Biochemist: The site on this nucleotidyltransferase domain-containing protein from Bacteroidales is largely helical, with exposed aromatic rings among acidic and basic side chains. How does a nanobody cover the rings while accommodating the charges?

The target sequence: MIADGIDLILRKAAPRKGRAILFGSRARGDARSDSDWDVLILLDKERITDADMDEISYPIRALGWQMDKMINPIMFTTKEWDAKSFTPFYKNVMEEGVAL

The starting nanobody: QVQLVESGGGLVQAGDSLRLSCAASGRSPHGNLQAWFRQAPGKEREFVAAIMHFKNNGYYADSVRGRFTISKDNAKNTVNLRMNSLKSEDTAIYYCAALEQIMQMIATNQGYHEYWGQGTQVTVSS

Predicted complex (target, then binder):
Amino acid sequence: MIADGIDLILRKAAPRKGRAILFGSRARGDARSDSDWDVLILLDKERITDADMDEISYPIRALGWQMDKMINPIMFTTKEWDAKSFTPFYKNVMEEGVAL
Amino acid sequence: QVQLVESGGGLVQAGDSLRLSCAASGRSPHGNLQAWFRQAPGKEREFVAAIMHFKNNGYYADSVRGRFTISKDNAKNTVNLRMNSLKSEDTAIYYCAALEQIMQMIATNQGYHEYWGQGTQVTVSS
Repeated sequence: MIADGIDLILRKAAPRKGRAILFGSRARGDARSDSDWDVLILLDKERITDADMDEISYPIRALGWQMDKMINPIMFTTKEWDAKSFTPFYKNVMEEGVAL
Repeated sequence: QVQLVESGGGLVQAGDSLRLSCAASGRSPHGNLQAWFRQAPGKEREFVAAIMHFKNNGYYADSVRGRFTISKDNAKNTVNLRMNSLKSEDTAIYYCAALEQIMQMIATNQGYHEYWGQGTQVTVSS
């Protein structure tokens, strides 16, 4: 299951410092069978590094390919994400998002 | 720009082995997810294998797991696919791909650059 695979990747790469939020049509419940899986990854650290991409974002995308699914991970630190709180995107994700 | 060039394709018999190689021309795509895909006649392109920049472990489609091995040679800037125990079902055009993630992201569309080779034919006769 996609959620279990993402959780496993996060627990290995960022134990206690990472969380994932499903958003978009899959979170709203109006997705088509071929709709993307849009996933927000929030890390409790100062900045995103190349190692984070290799340990989290790329493995999640590769997991999608293995499952014949389009998974789109978007990764921010919690601070970077909270700085977007004035945007419609932030408000939509925080209202409709589903914690994984 | 990055151009990817595949080599190593050919005609073989079932049970044989082949090694595909993918070399970058021009700028090397560092920090990327690199992969092999394949497309058989009349079918959609399908995932075969992928490898991460900093990790030596590969990801594989179920149909090739245990038979194919993806590896990366950072010194030569190549990504290789060793294909063992080939079956007629493995007949396809094999494409090398690289995904280079863009850190400036639009909220609903995770940006990345896709680079694709022109493909190399692998034909497995019974």

Structural biologist: It sets CDR and framework side chains against target Y58, R61 and W65, while CDR3 extends toward target I74 and F89. All structures here are models, and every binding outcome is a prediction drawn from them rather than a measurement. Numbering is sequential along each chain, not by an antibody scheme.

Biochemist: What does Q110N do in CDR3?

Structural biologist: Predicted binding is about the same. Binder Q110 rests against target I74, but the mutant has no reliable pose to show what the shorter amide does. The starting design remains the parent sequence.

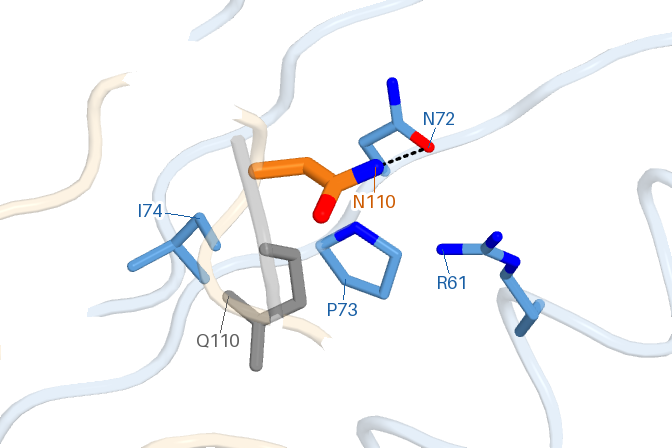
Q110N near target R61, N72, P73 and I74, with the old side chain gray, the new one orange and target residues blue. Only one of the repeated predictions is pictured each time, with dashes for its possible hydrogen bonds; the description keeps to bonds found in a majority of the models.

Biochemist: And N32R+T108P, in CDR1 and CDR3?

Structural biologist: This mutant is predicted to bind more tightly and becomes the parent sequence. Binder residue 32 only grazes target Y58 before and after, and proline, like threonine, lies against target F89. Elsewhere, binder K55 gains a salt bridge to target E55 and binder Q101 a backbone hydrogen bond to target Y58, while binder F54 leaves target D50. Proline may stiffen the loop, but neither substitution can be credited alone.

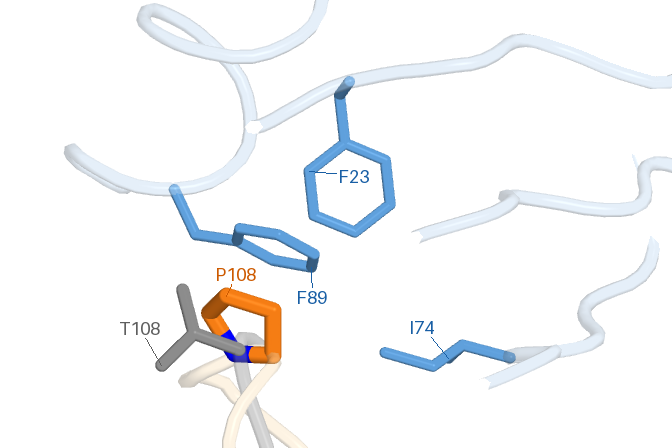
T108P with target F23, I74 and F89.

Biochemist: What about R32Y+Y112D?

Structural biologist: That is a large predicted loss. Binder R32 hardly meets the target, but Y112, in CDR3, now hydrogen-bonds to target S57 and packs against Y58 and R61. Losing that ring is a plausible cause, though the substitutions come together and the mutant's pose is uncertain.

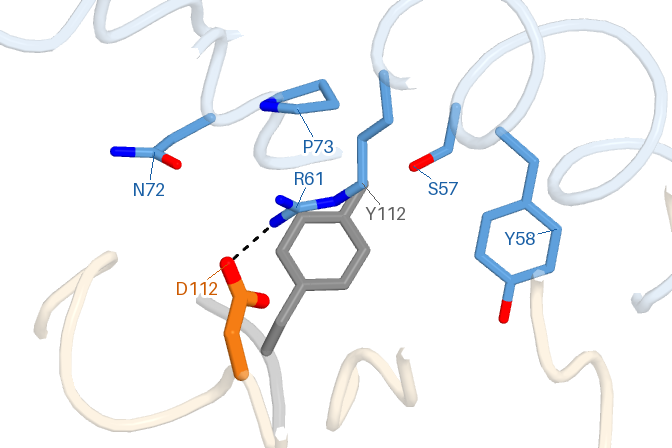
Y112D with target S57, Y58, R61, N72 and P73.

Biochemist: How does Q110N fare in this parent sequence?

Structural biologist: Predicted binding hardly moves, and it is not kept. Neither amide holds a lasting target contact here. Binder F54 regains target D50, while binder Q101 loses its hydrogen bond to target S57.

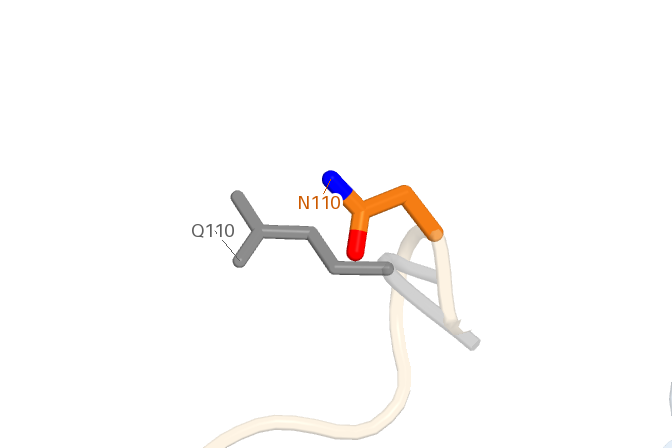
Q110N, with no target residue close enough to be drawn.

Biochemist: And Y112K?

Structural biologist: It is predicted to bind much more weakly. No dependable pose emerges, but lysine would replace the ring lying on target Y58 and R61 with a flexible chain, and bring a positive charge near that arginine.

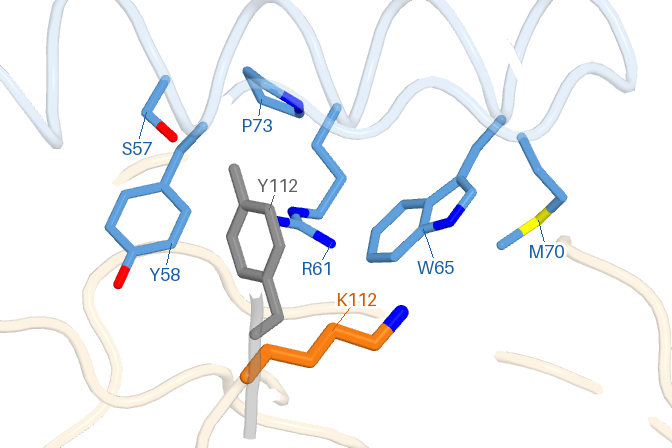
Y112K with target S57, Y58, R61, W65, M70 and P73.

Biochemist: What happens with L99R+G111D+Y112W, all in CDR3?

Structural biologist: The combination is predicted to impair binding. Binder L99 sits against target R61 and W65, G111 has no persistent contact, and Y112 meets target S57, Y58 and R61. Arginine might repel R61, and tryptophan lacks tyrosine's hydroxyl, but the pose is unresolved and the effects cannot be separated.

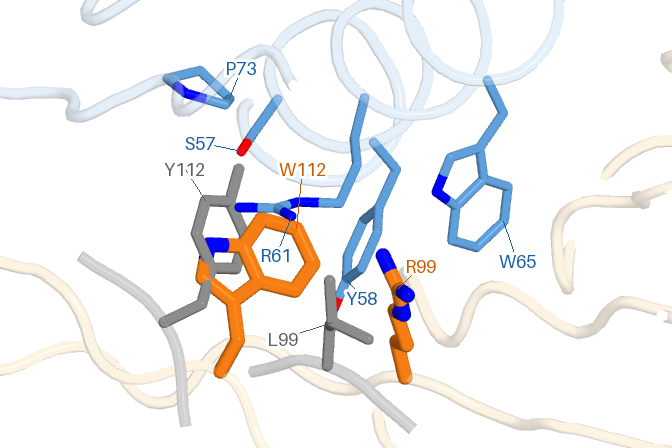
Y112W and L99R with target S57, Y58, R61, W65 and P73.

Biochemist: In CDR1, what does G31S+L33H do?

Structural biologist: The mutant is predicted to bind worse. Binder G31 makes a backbone hydrogen bond to target Y58, and L33 nestles among target Y58, R61 and W65. Histidine may be too polar there, or serine may disturb the backbone; the mutant cannot be placed well enough to tell.

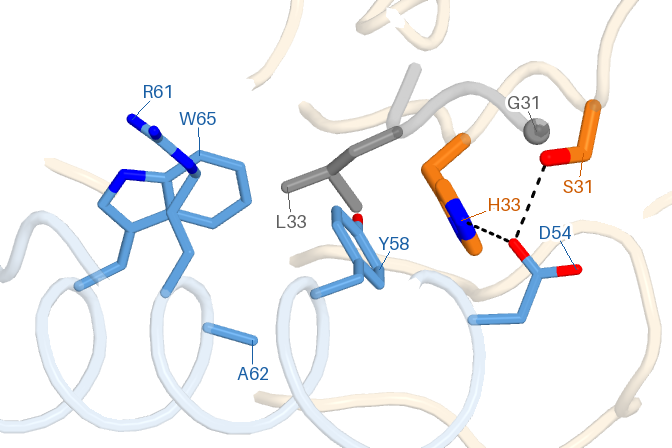
L33H and G31S with target D54, Y58, R61, A62 and W65.

Biochemist: How about Q101N, in CDR3?

Structural biologist: It is predicted to destabilize the complex greatly. Binder Q101 touches target M53 and hydrogen-bonds to S57, with a backbone hydrogen bond to Y58. The new pose is uncertain, but asparagine keeps the amide and is one methylene shorter, which suggests that reach matters.

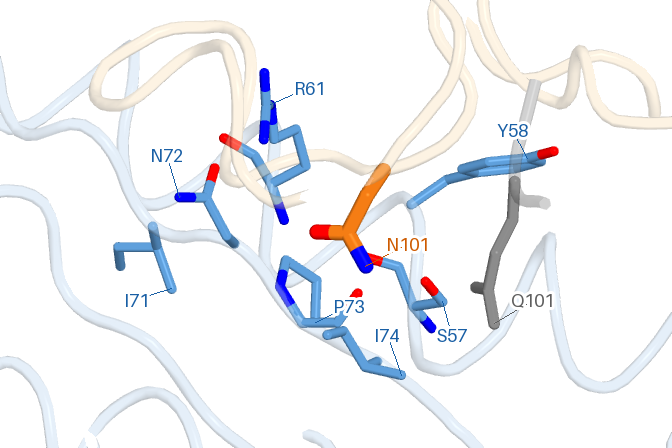
Q101N laid onto the earlier design's pose, with target S57, Y58, R61 and P73 among the residues drawn.

Biochemist: And Y112N?

Structural biologist: The predicted loss is large, with no trustworthy pose. Asparagine can hydrogen-bond, but probably cannot both reach target S57 and cover Y58 and R61. Since lysine also fares badly, tyrosine's size and flat face seem important.

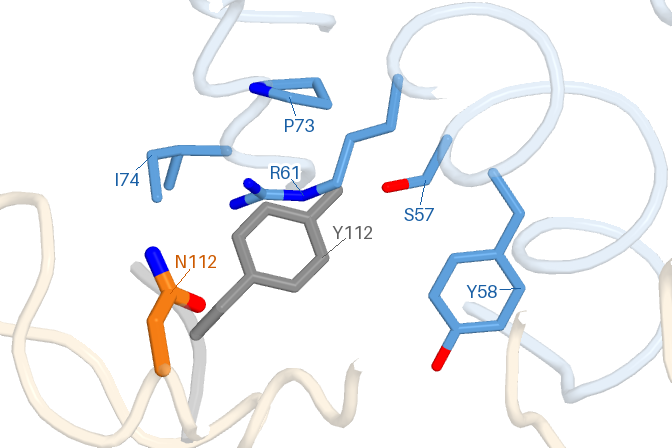
Y112N with target S57, Y58, R61, P73 and I74.

Biochemist: What does L33G do?

Structural biologist: It is predicted to bind far worse. The mutant's placement is unclear, but removing the side chain would leave a gap among target Y58, R61 and W65. This single substitution argues that leucine's nonpolar bulk matters.

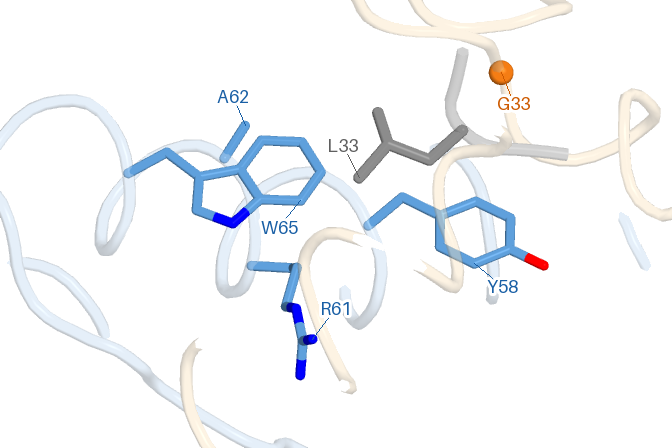
L33G laid onto the earlier design's pose, with target Y58, R61, A62 and W65.

Biochemist: What about A50S+F54W, in CDR2?

Structural biologist: Predicted binding is essentially unchanged, so the parent sequence stays. Binder A50 packs against target W65, whereas serine only brushes Q66. Tryptophan keeps phenylalanine's packing on target D54 and trades a backbone hydrogen bond there for a hydrogen bond to E55. Binder R32 gains a salt bridge to target D54, and R32 and L33 add packing, but binder G31 and M52 lose contacts. These shifts may cancel.

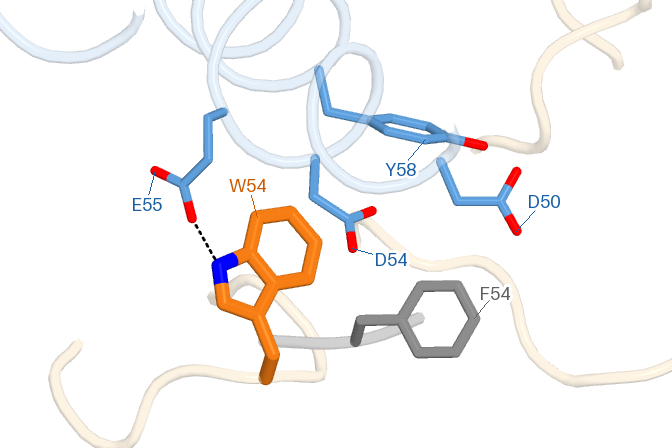
F54W with target D50, D54, E55 and Y58.

Biochemist: And L99D+Y112V?

Structural biologist: The pair is predicted to impair binding severely. Aspartate would put a charge where leucine covers target R61 and W65, and valine lacks tyrosine's reach toward target S57 and Y58. Either could be responsible, and the models settle on no clear pose.

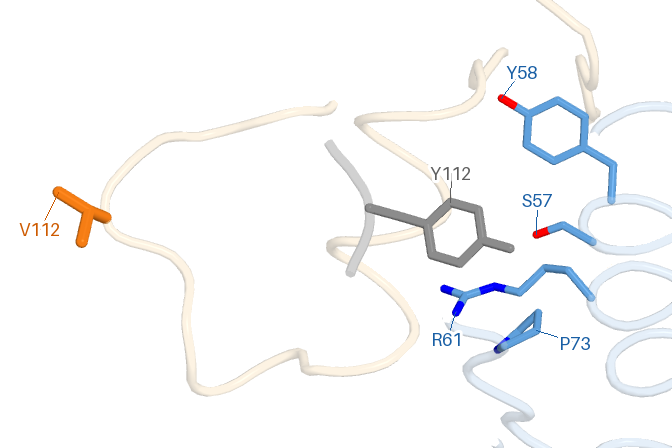
Y112V laid onto the earlier design's pose, with target S57, Y58, R61 and P73.

Biochemist: What does E114I do, late in CDR3?

Structural biologist: It gives a large predicted gain and joins the parent sequence. Glutamate just skims target R61, and isoleucine just skims W65, so direct contacts do not explain the size. Binder L33 gains packing with target A62, L99 with target Y58, and Q101 a hydrogen bond to target R61, while binder G31 loses its bond to Y58. Perhaps an uncharged, branched residue helps CDR3 settle.

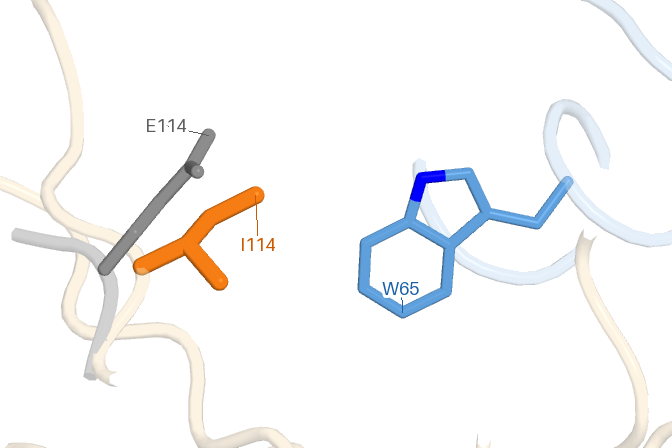
E114I with target W65, the old binder laid onto the new pose.

Biochemist: How does R32E+A35G+Y59F fare?

Structural biologist: It is predicted to destabilize the complex sharply. Binder R32 now forms a salt bridge with target D54 and lies against Y58; glutamate loses the bridge and scarcely reaches the ring. Glycine gives up most of alanine's contact with target W65, and phenylalanine keeps target A62 but loses Q66. Elsewhere, binder Y112 gains contacts while L33 and Q110 lose some. Charge reversal beside an acidic residue is a likely contributor, but is not isolated.

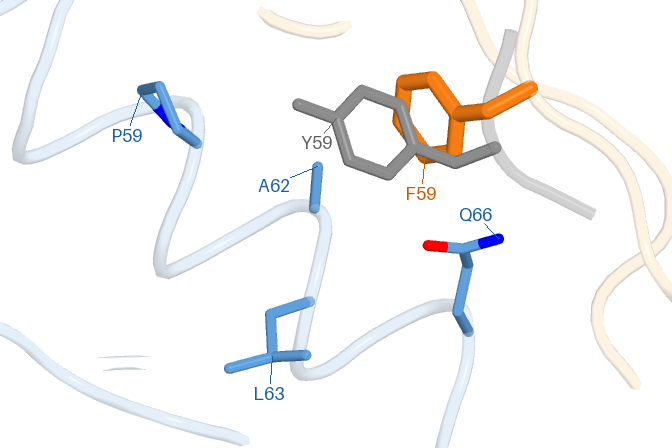
Y59F with target P59, A62, L63 and Q66.

Biochemist: And Q101Y+Q104G+M105L, in CDR3?

Structural biologist: This mutant is predicted to bind better and is carried forward. Y101 gives up glutamine's hydrogen bonds to target S57 and R61, keeps the backbone bond to Y58, and packs against M53, S57, Y58 and P73. Binder residue 104 makes no steady contact either way, and leucine drops methionine's contact with target E80. Filling space at 101 may count for more than the amide, consistent with the asparagine result, though the other substitutions could contribute.

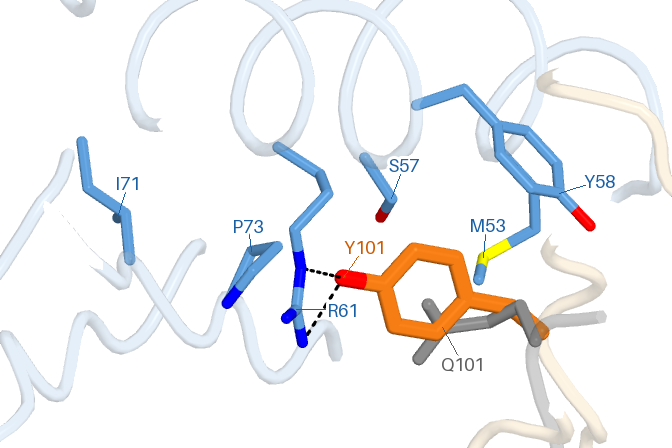
Q101Y with target M53, S57, Y58, R61, I71 and P73.

Biochemist: What about P29S, in CDR1?

Structural biologist: There is no appreciable predicted change, and it is not kept. Neither proline nor serine engages the target consistently.

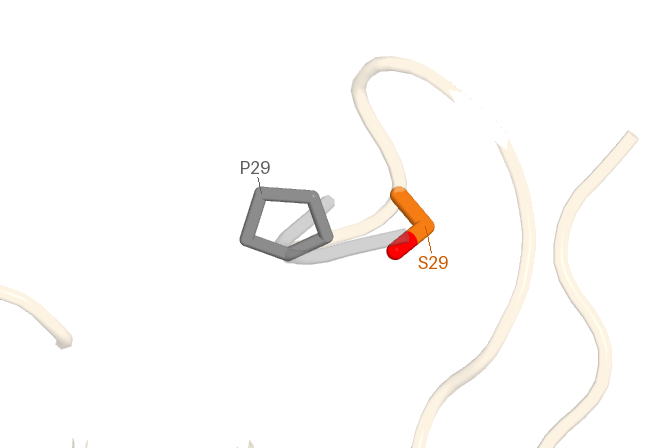
P29S, with no target residue near enough to be drawn.

Biochemist: Which design is best overall?

Structural biologist: The one carrying N32R+Q101Y+Q104G+M105L+T108P+E114I. It is predicted to bind much more tightly than the starting nanobody, with a confidently modeled interface.

Its sequence: QVQLVESGGGLVQAGDSLRLSCAASGRSPHGRLQAWFRQAPGKEREFVAAIMHFKNNGYYADSVRGRFTISKDNAKNTVNLRMNSLKSEDTAIYYCAALEYIMGLIAPNQGYHIYWGQGTQVTVSS

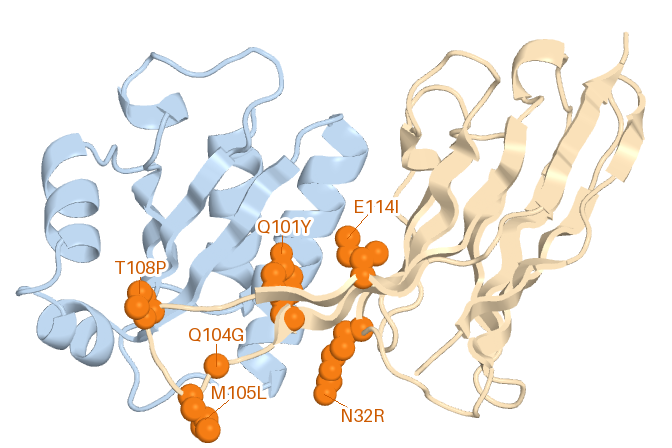
The final complex, with the target pale blue, the binder pale orange and side chains that differ from the start as orange spheres.

Biochemist: So what does this target want from a binder?

Structural biologist: The predictions favor nonpolar cover for target Y58, R61 and W65, supplied by binder L33 and L99, with A35, F37, F47 and A50 around the tryptophan. They favor tyrosine at binder 112, against target R61, and a long or aromatic side chain at 101. At the edges, binder R32 and K55 pair with target D54 and E55, binder Y59 and Y60 meet target Q66, and binder P108 rests on target F89. Isoleucine is preferred to glutamate at binder 114, despite little direct contact.

They disfavor shrinking binder 33 or 101, or putting lysine or asparagine at 112. Charge at binder 99 and an acid at 32 also look unfavorable, though that evidence comes only from combined substitutions.